The target was a DUF2007 domain-containing protein from Flavobacteriales.

Target sequence: MNQDYILVYEGSLVYSNRIANELISKKINPIVKNTSESARLAGFGIVNEQIIRIFVHLDELVLSKKIIKNLEI

Starting minibinder sequence: SKDRRAIMHLELGVMVKNEKDPVLKEELRAELRLEALRGKDLILNFFKKVKENPGKYSPERVARIKRDGEAFVEEVGNPEIKAAYLAFVN

All structures and binding outcomes described here were computed rather than measured.

## E31F and E35I

Each variant was built on the best design so far, termed the template, which was initially the starting design. The first carried E31F and E35I in the binder's second helix, where E31 had rested against target L13 and E35 had grazed V14 and Y15. In the prediction, the pair appeared to compromise binding. The variant could not be placed reliably on the target. Bulky hydrophobic side chains may have fitted this surface poorly, although neither swap could be blamed individually.

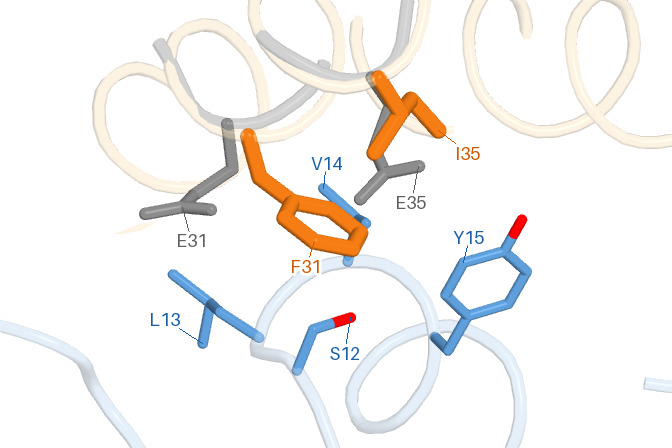
E31F and E35I overlaid on the template's pose near target S12, L13, V14 and Y15, with old side chains in gray, new ones in orange and target residues in blue. These views use one predicted model apiece and draw its polar contacts as dashes; some don't hold up in repeat predictions, and the text doesn't count them.

## E31P and E35A

The same glutamates, facing target L13 to Y15, were next replaced through E31P and E35A. Introducing these swaps gave looser predicted binding, again without a dependable bound structure. Proline lacks a backbone amide hydrogen and may have distorted the helix, while alanine removed the polar group at position 35.

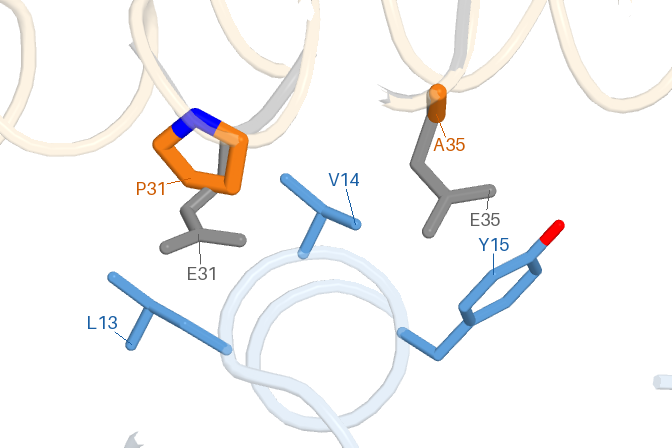
E31P and E35A overlaid on the template's pose near target L13, V14 and Y15.

## P54E and K82E

P54E and K82E altered a binder loop and the fourth helix, at positions with no persistent target contact. The combination was roughly neutral for predicted binding and was not retained. Neither glutamate engaged the target. The salt bridge from binder R4 to target E72 disappeared, suggesting that it contributed little in this pose.

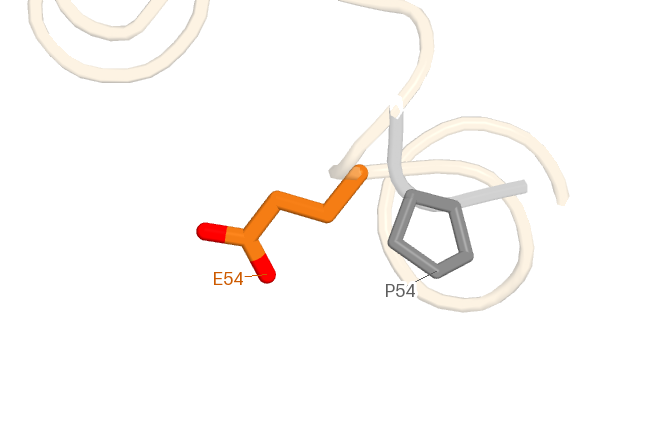
P54E, with no target residue close enough to be drawn.

## E19R and E31H

E19R changed a binder loop residue that had brushed target N17, and E31H changed the residue lying against L13. According to the prediction, this variant bound worse than the template. Its position on the target was uncertain. Histidine, like phenylalanine, may have been too large at position 31, though an effect of the arginine could not be excluded.

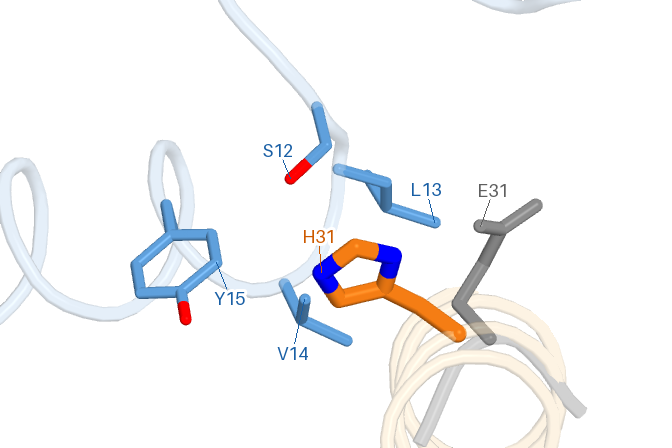
E31H overlaid on the template's pose near target S12, L13, V14 and Y15.

## E19L and E27A

E19L and E27A, the latter in the second helix, removed glutamates that had made only glancing contact with target N17 and L13, respectively. The swaps appeared to weaken computed binding, and no credible pose emerged. Such marginal contacts did not explain the loss.

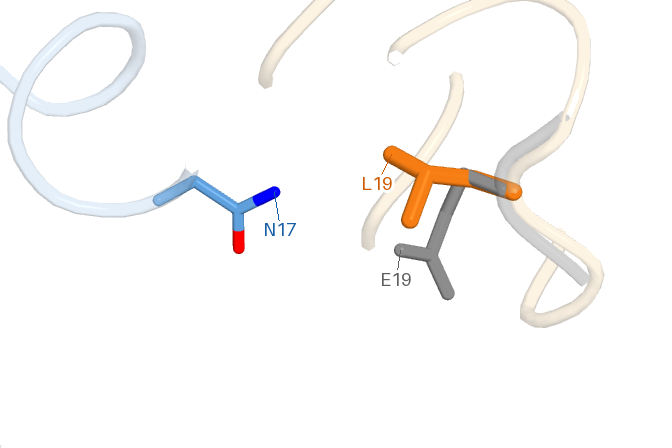
E19L overlaid on the template's pose beside target N17.

## R4Q and M15Q

R4Q and M15Q both lay in the binder's first helix. R4 had formed the salt bridge with target E72, and M15 had lain across V14, N17 and R18. With these swaps, predicted binding loosened and the arrangement of the complex became unclear. Glutamine offered neither the charge of arginine nor the nonpolar surface of methionine, and either loss could have mattered.

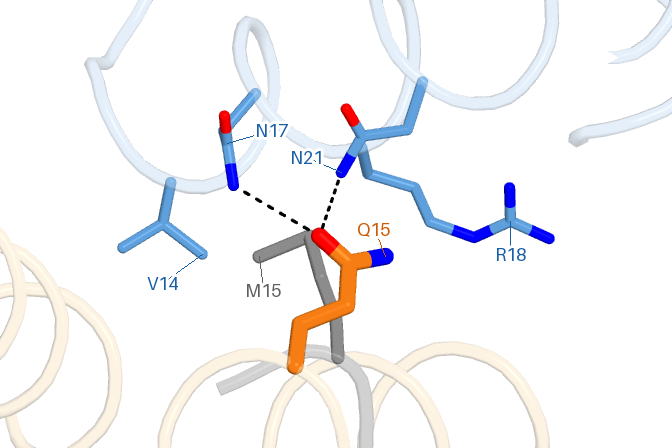
M15Q beside target V14, N17, R18 and N21.

## E19T and E27R

E19T and E27R revisited the binder positions that skimmed target N17 and L13. The pair was about neutral for modelled binding, so the template stood. T19 made no lasting contact, and R27 only grazed L13 and Q50. Tolerance of a charge reversal suggested that the acid at position 27 was dispensable.

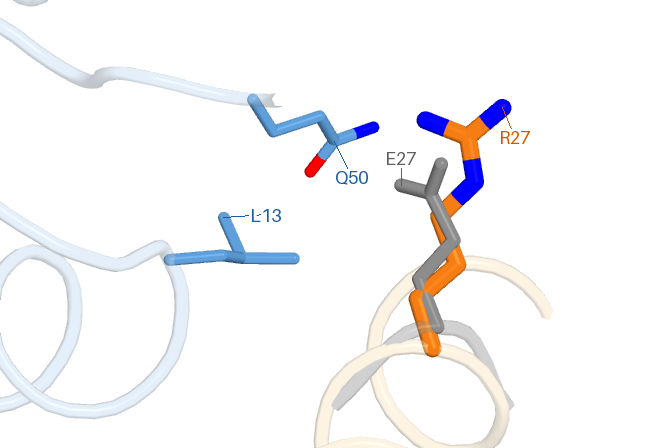
E27R beside target L13 and Q50.

## L12Q and E27D

L12Q replaced a first-helix leucine nestled among target V14, Y15 and R18, while E27D shortened the side chain at the edge of L13. The variant was predicted to bind less well than the template and had no trustworthy pose. Placing an amide in a hydrophobic contact was a plausible cause, but aspartate, a poor helix former, may also have contributed.

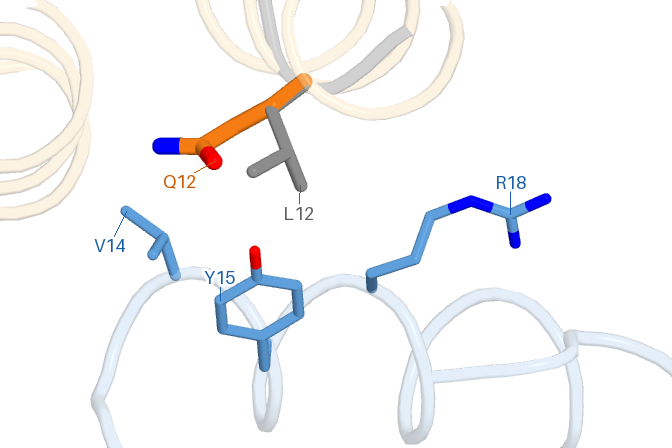
L12Q overlaid on the template's pose near target V14, Y15 and R18.

## R4L and M15I

R4L removed the binder's charged partner for target E72, and M15I altered the residue spanning V14, N17 and R18. In the calculation, these swaps appeared to impair binding, leaving the binding mode unresolved. Isoleucine preserved hydrophobicity, but its branched shape may not have matched the reach of methionine. The missing charge remained an alternative explanation.

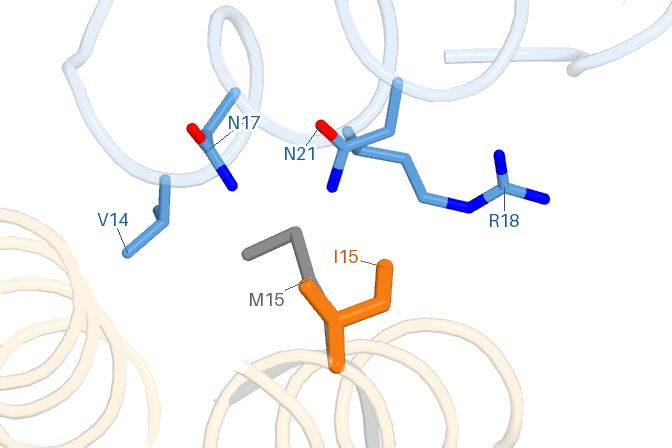
M15I overlaid on the template's pose near target V14, N17, R18 and N21.

## R4S and E35Y

R4S again removed the arginine paired with target E72, and E35Y changed the glutamate lightly touching V14 and Y15. Introducing both gave weaker predicted binding, with no well-defined complex. Serine could not form a salt bridge, and tyrosine may have crowded the target surface.

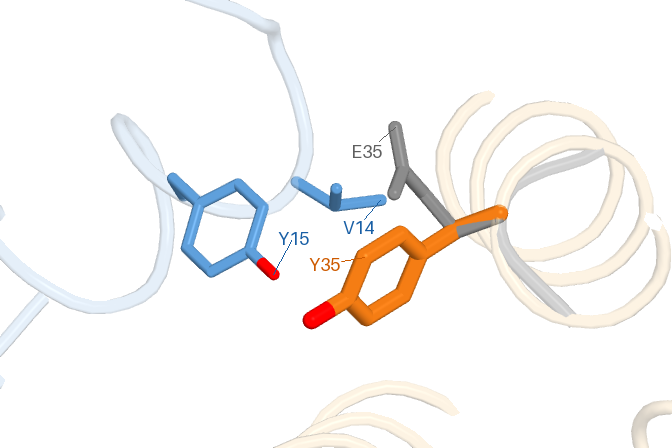
E35Y overlaid on the template's pose near target V14 and Y15.

## E19Q and E31S

E19Q neutralized the binder loop residue near target N17, and E31S shortened the side chain resting on L13. The combination was strongly favorable for predicted binding and became the new template.

S31 lay against target L13 and V14 and hydrogen-bonded to their backbone. Binder L32 now met V14, and E35 gained a hydrogen bond to S12, although the R4 salt bridge was lost. A small hydroxyl side chain probably let the second helix approach the target closely while satisfying exposed backbone groups, which phenylalanine, proline and histidine may have been unable to do. Q19 made no persistent contact, so E31S was the likelier cause, but it was never tested alone.

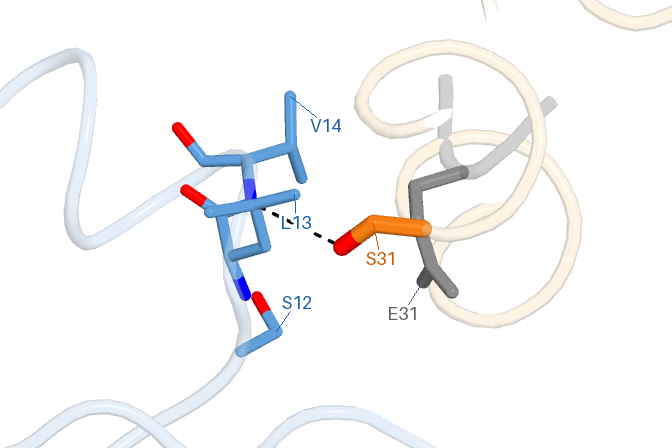
E31S beside target S12, L13 and V14.

## L34Y and E35M

L34Y and E35M changed neighbors in the second helix of the new template. L34 had covered target V47 and E49. E35 had contacted Y15 and hydrogen-bonded to S12, despite lying near the like-charged E49. According to the prediction, the variant bound far worse than the template.

Y34 kept the leucine's partners, but M35 retained only Y15. Binder L37 also lost target F44, and the return of the R4 salt bridge did not compensate. The hydrogen bond to S12 may have been worth more than relief from charge repulsion, though the larger Y34 could also have disturbed the fit.

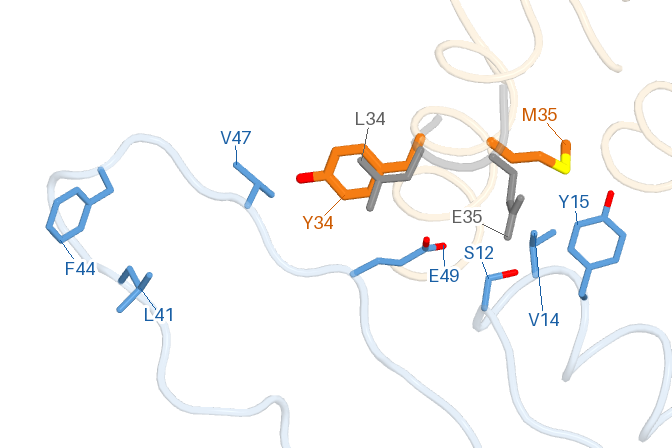
E35M and L34Y among target S12, V14, Y15, L41, F44, V47 and E49.

## E27Q and N45D

E27Q altered a binder residue on the fringe of target L13 and Q50, and N45D a second-helix residue with no regular target contact. The swaps appeared neutral in the prediction and were not carried forward. Q27 grazed the same residues and D45 stayed clear, consistent with both positions being peripheral.

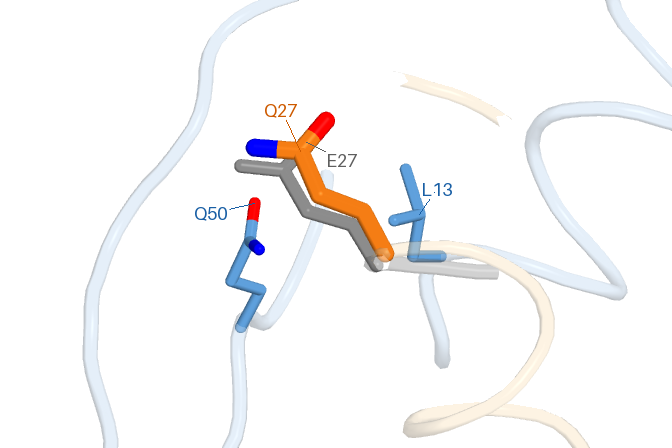
E27Q beside target L13 and Q50.

## E27F and E35Q

E27F placed an aromatic ring at the position bordering target L13 and Q50, while E35Q replaced the hydrogen-bonding partner of S12. With both introduced, predicted binding was much looser, and no reliable pose was found. Glutamine resembles glutamate in size, so the carboxylate itself may have been needed. Position 27, however, had so far tolerated only long polar replacements, and phenylalanine could equally have been responsible.

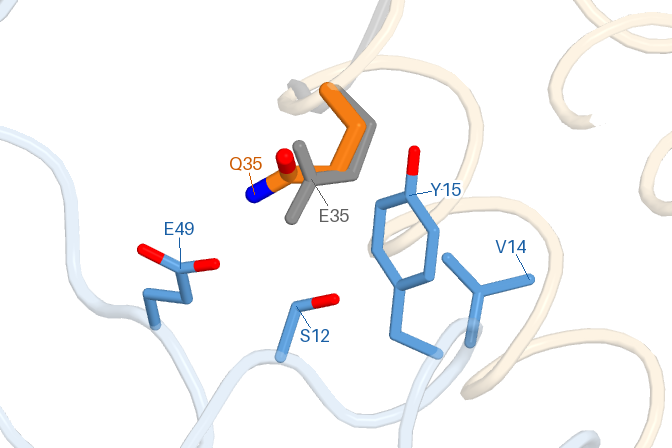
E35Q overlaid on the template's pose near target S12, V14, Y15 and E49.

## E35Q and R38N

E35Q, at the contact with target S12 and Y15, was then paired with R38N one helical turn away. Binder R38 had leaned on target L41 and formed a salt bridge with E49. The pair was highly unfavorable for computed binding, and the binder's placement was indeterminate. Asparagine was uncharged and probably too short to reach E49. The recurrence of E35Q in a much poorer variant also strengthened the case for glutamate, without proving it.

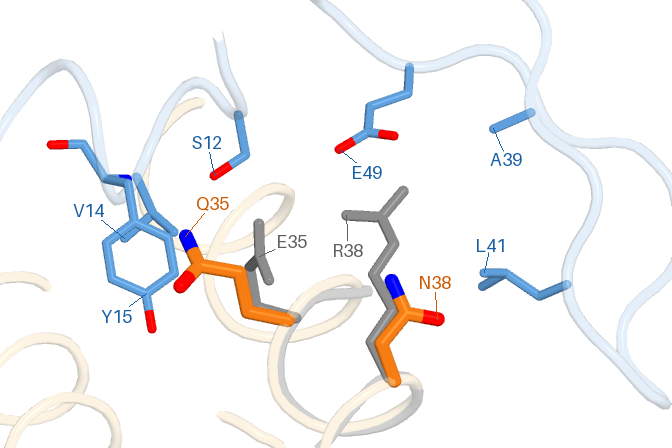
E35Q and R38N overlaid on the template's pose near target S12, V14, Y15, A39, L41 and E49.

## R4Q and L28Q

R4Q changed a binder residue that now simply rested on target E72, and L28Q replaced a second-helix leucine seated against L13, V14 and N17. The variant was predicted to bind much more weakly than the template.

The binder shifted, with Q4 hydrogen-bonding to target R18 and Q28 keeping only L13. Binder R5 gained Y15 and M8 gained R18 and I73, but L12 lost Y15 and R18, and M15 lost V14. L28 may have been a hydrophobic anchor holding both helices in register, although R4Q could have contributed to the movement.

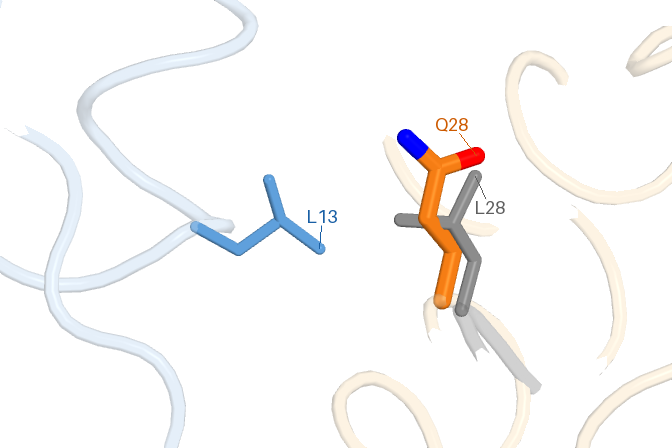
L28Q beside target L13, with the template overlaid on the new pose.

## L12F and E35Y

L12F enlarged the binder residue set among target V14, Y15 and R18, and E35Y replaced the glutamate bonded to S12. In the prediction, these swaps appeared to compromise binding severely, and no convincing complex resulted. Both rings were directed at the region around Y15, which may have lacked room for them.

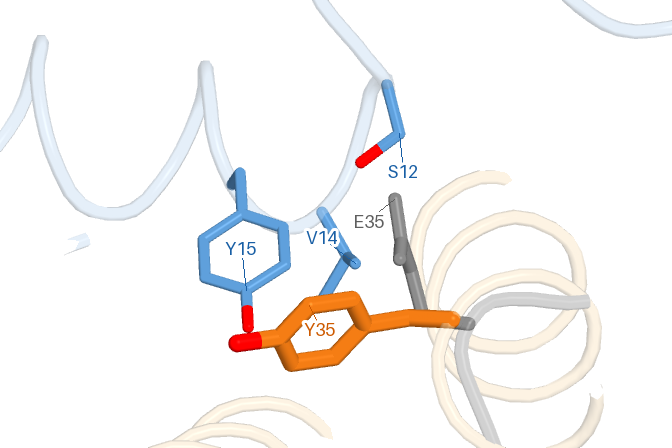
E35Y overlaid on the template's pose near target S12, V14 and Y15.

## R4K and G39A

R4K exchanged one basic residue for another beside target E72, and G39A replaced a second-helix glycine that made no sustained target contact. Introducing them gave tighter predicted binding, and the variant became the template.

K4 formed a salt bridge with E72 and a hydrogen bond to the backbone of target N70. Binder S1 and R5 also engaged E72, and M8 contacted I73, while M15 lost V14. Lysine may have secured the start of the first helix to the target's C-terminal end. A39 remained out of contact but could have stabilized its own helix, so the gain could not be assigned to either swap.

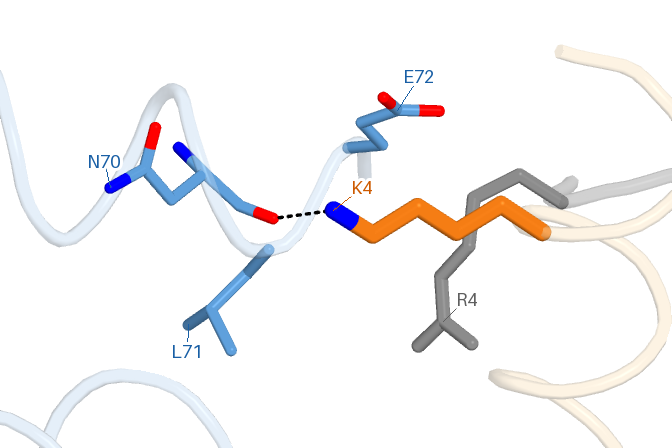
R4K beside target N70, L71 and E72.

## What the predictions favored

The best design overall carried R4K, E19Q, E31S and G39A. It was predicted to bind far better than the starting design, through a confidently modelled interface.

Final sequence: SKDKRAIMHLELGVMVKNQKDPVLKEELRASLRLEALRAKDLILNFFKKVKENPGKYSPERVARIKRDGEAFVEEVGNPEIKAAYLAFVN

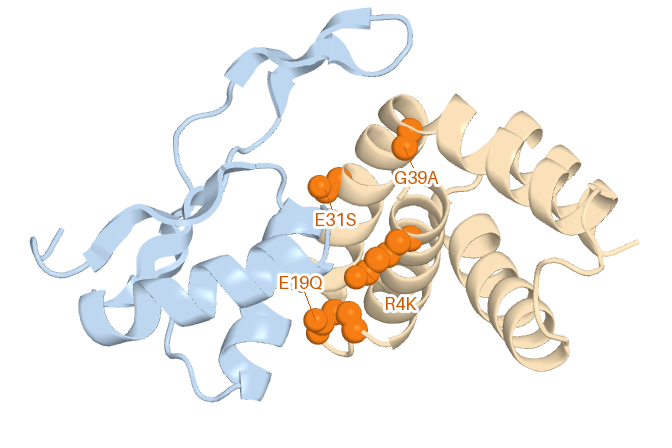
The final complex, with the target in pale blue, the binder in pale orange and side chains that differ from the start as orange spheres.

The predictions favored a binder that enclosed the target helix running from L13 to R18 with nonpolar side chains, supplied by M8, L12, M15, L28 and L32. Within this contact, they favored a small hydroxyl at position 31 for the backbone of target L13 and V14, and glutamate at position 35. In the final model, E35 hydrogen-bonded to target S12 and Y15 and formed a salt bridge with R40, while binder H9 also bonded to Y15.

On one flank, binder L34 and L37 covered target V47 and F44, and R38 paired with E49 and bonded to the L41 backbone, despite the nearby positive charge of R40. On the other, a basic residue at position 4, lysine in the best design, suited target E72.

Because swaps always came in pairs, the cautions were inferences. The predictions disfavored rings at position 31, any tested replacement of E35, glutamine at positions 12, 15 and 28, phenylalanine at 12, isoleucine at 15, and loss of the positive charge at 4 or 38. Positions 19 and 27 accepted some polar alternatives, but variants with hydrophobic residues there fared worse.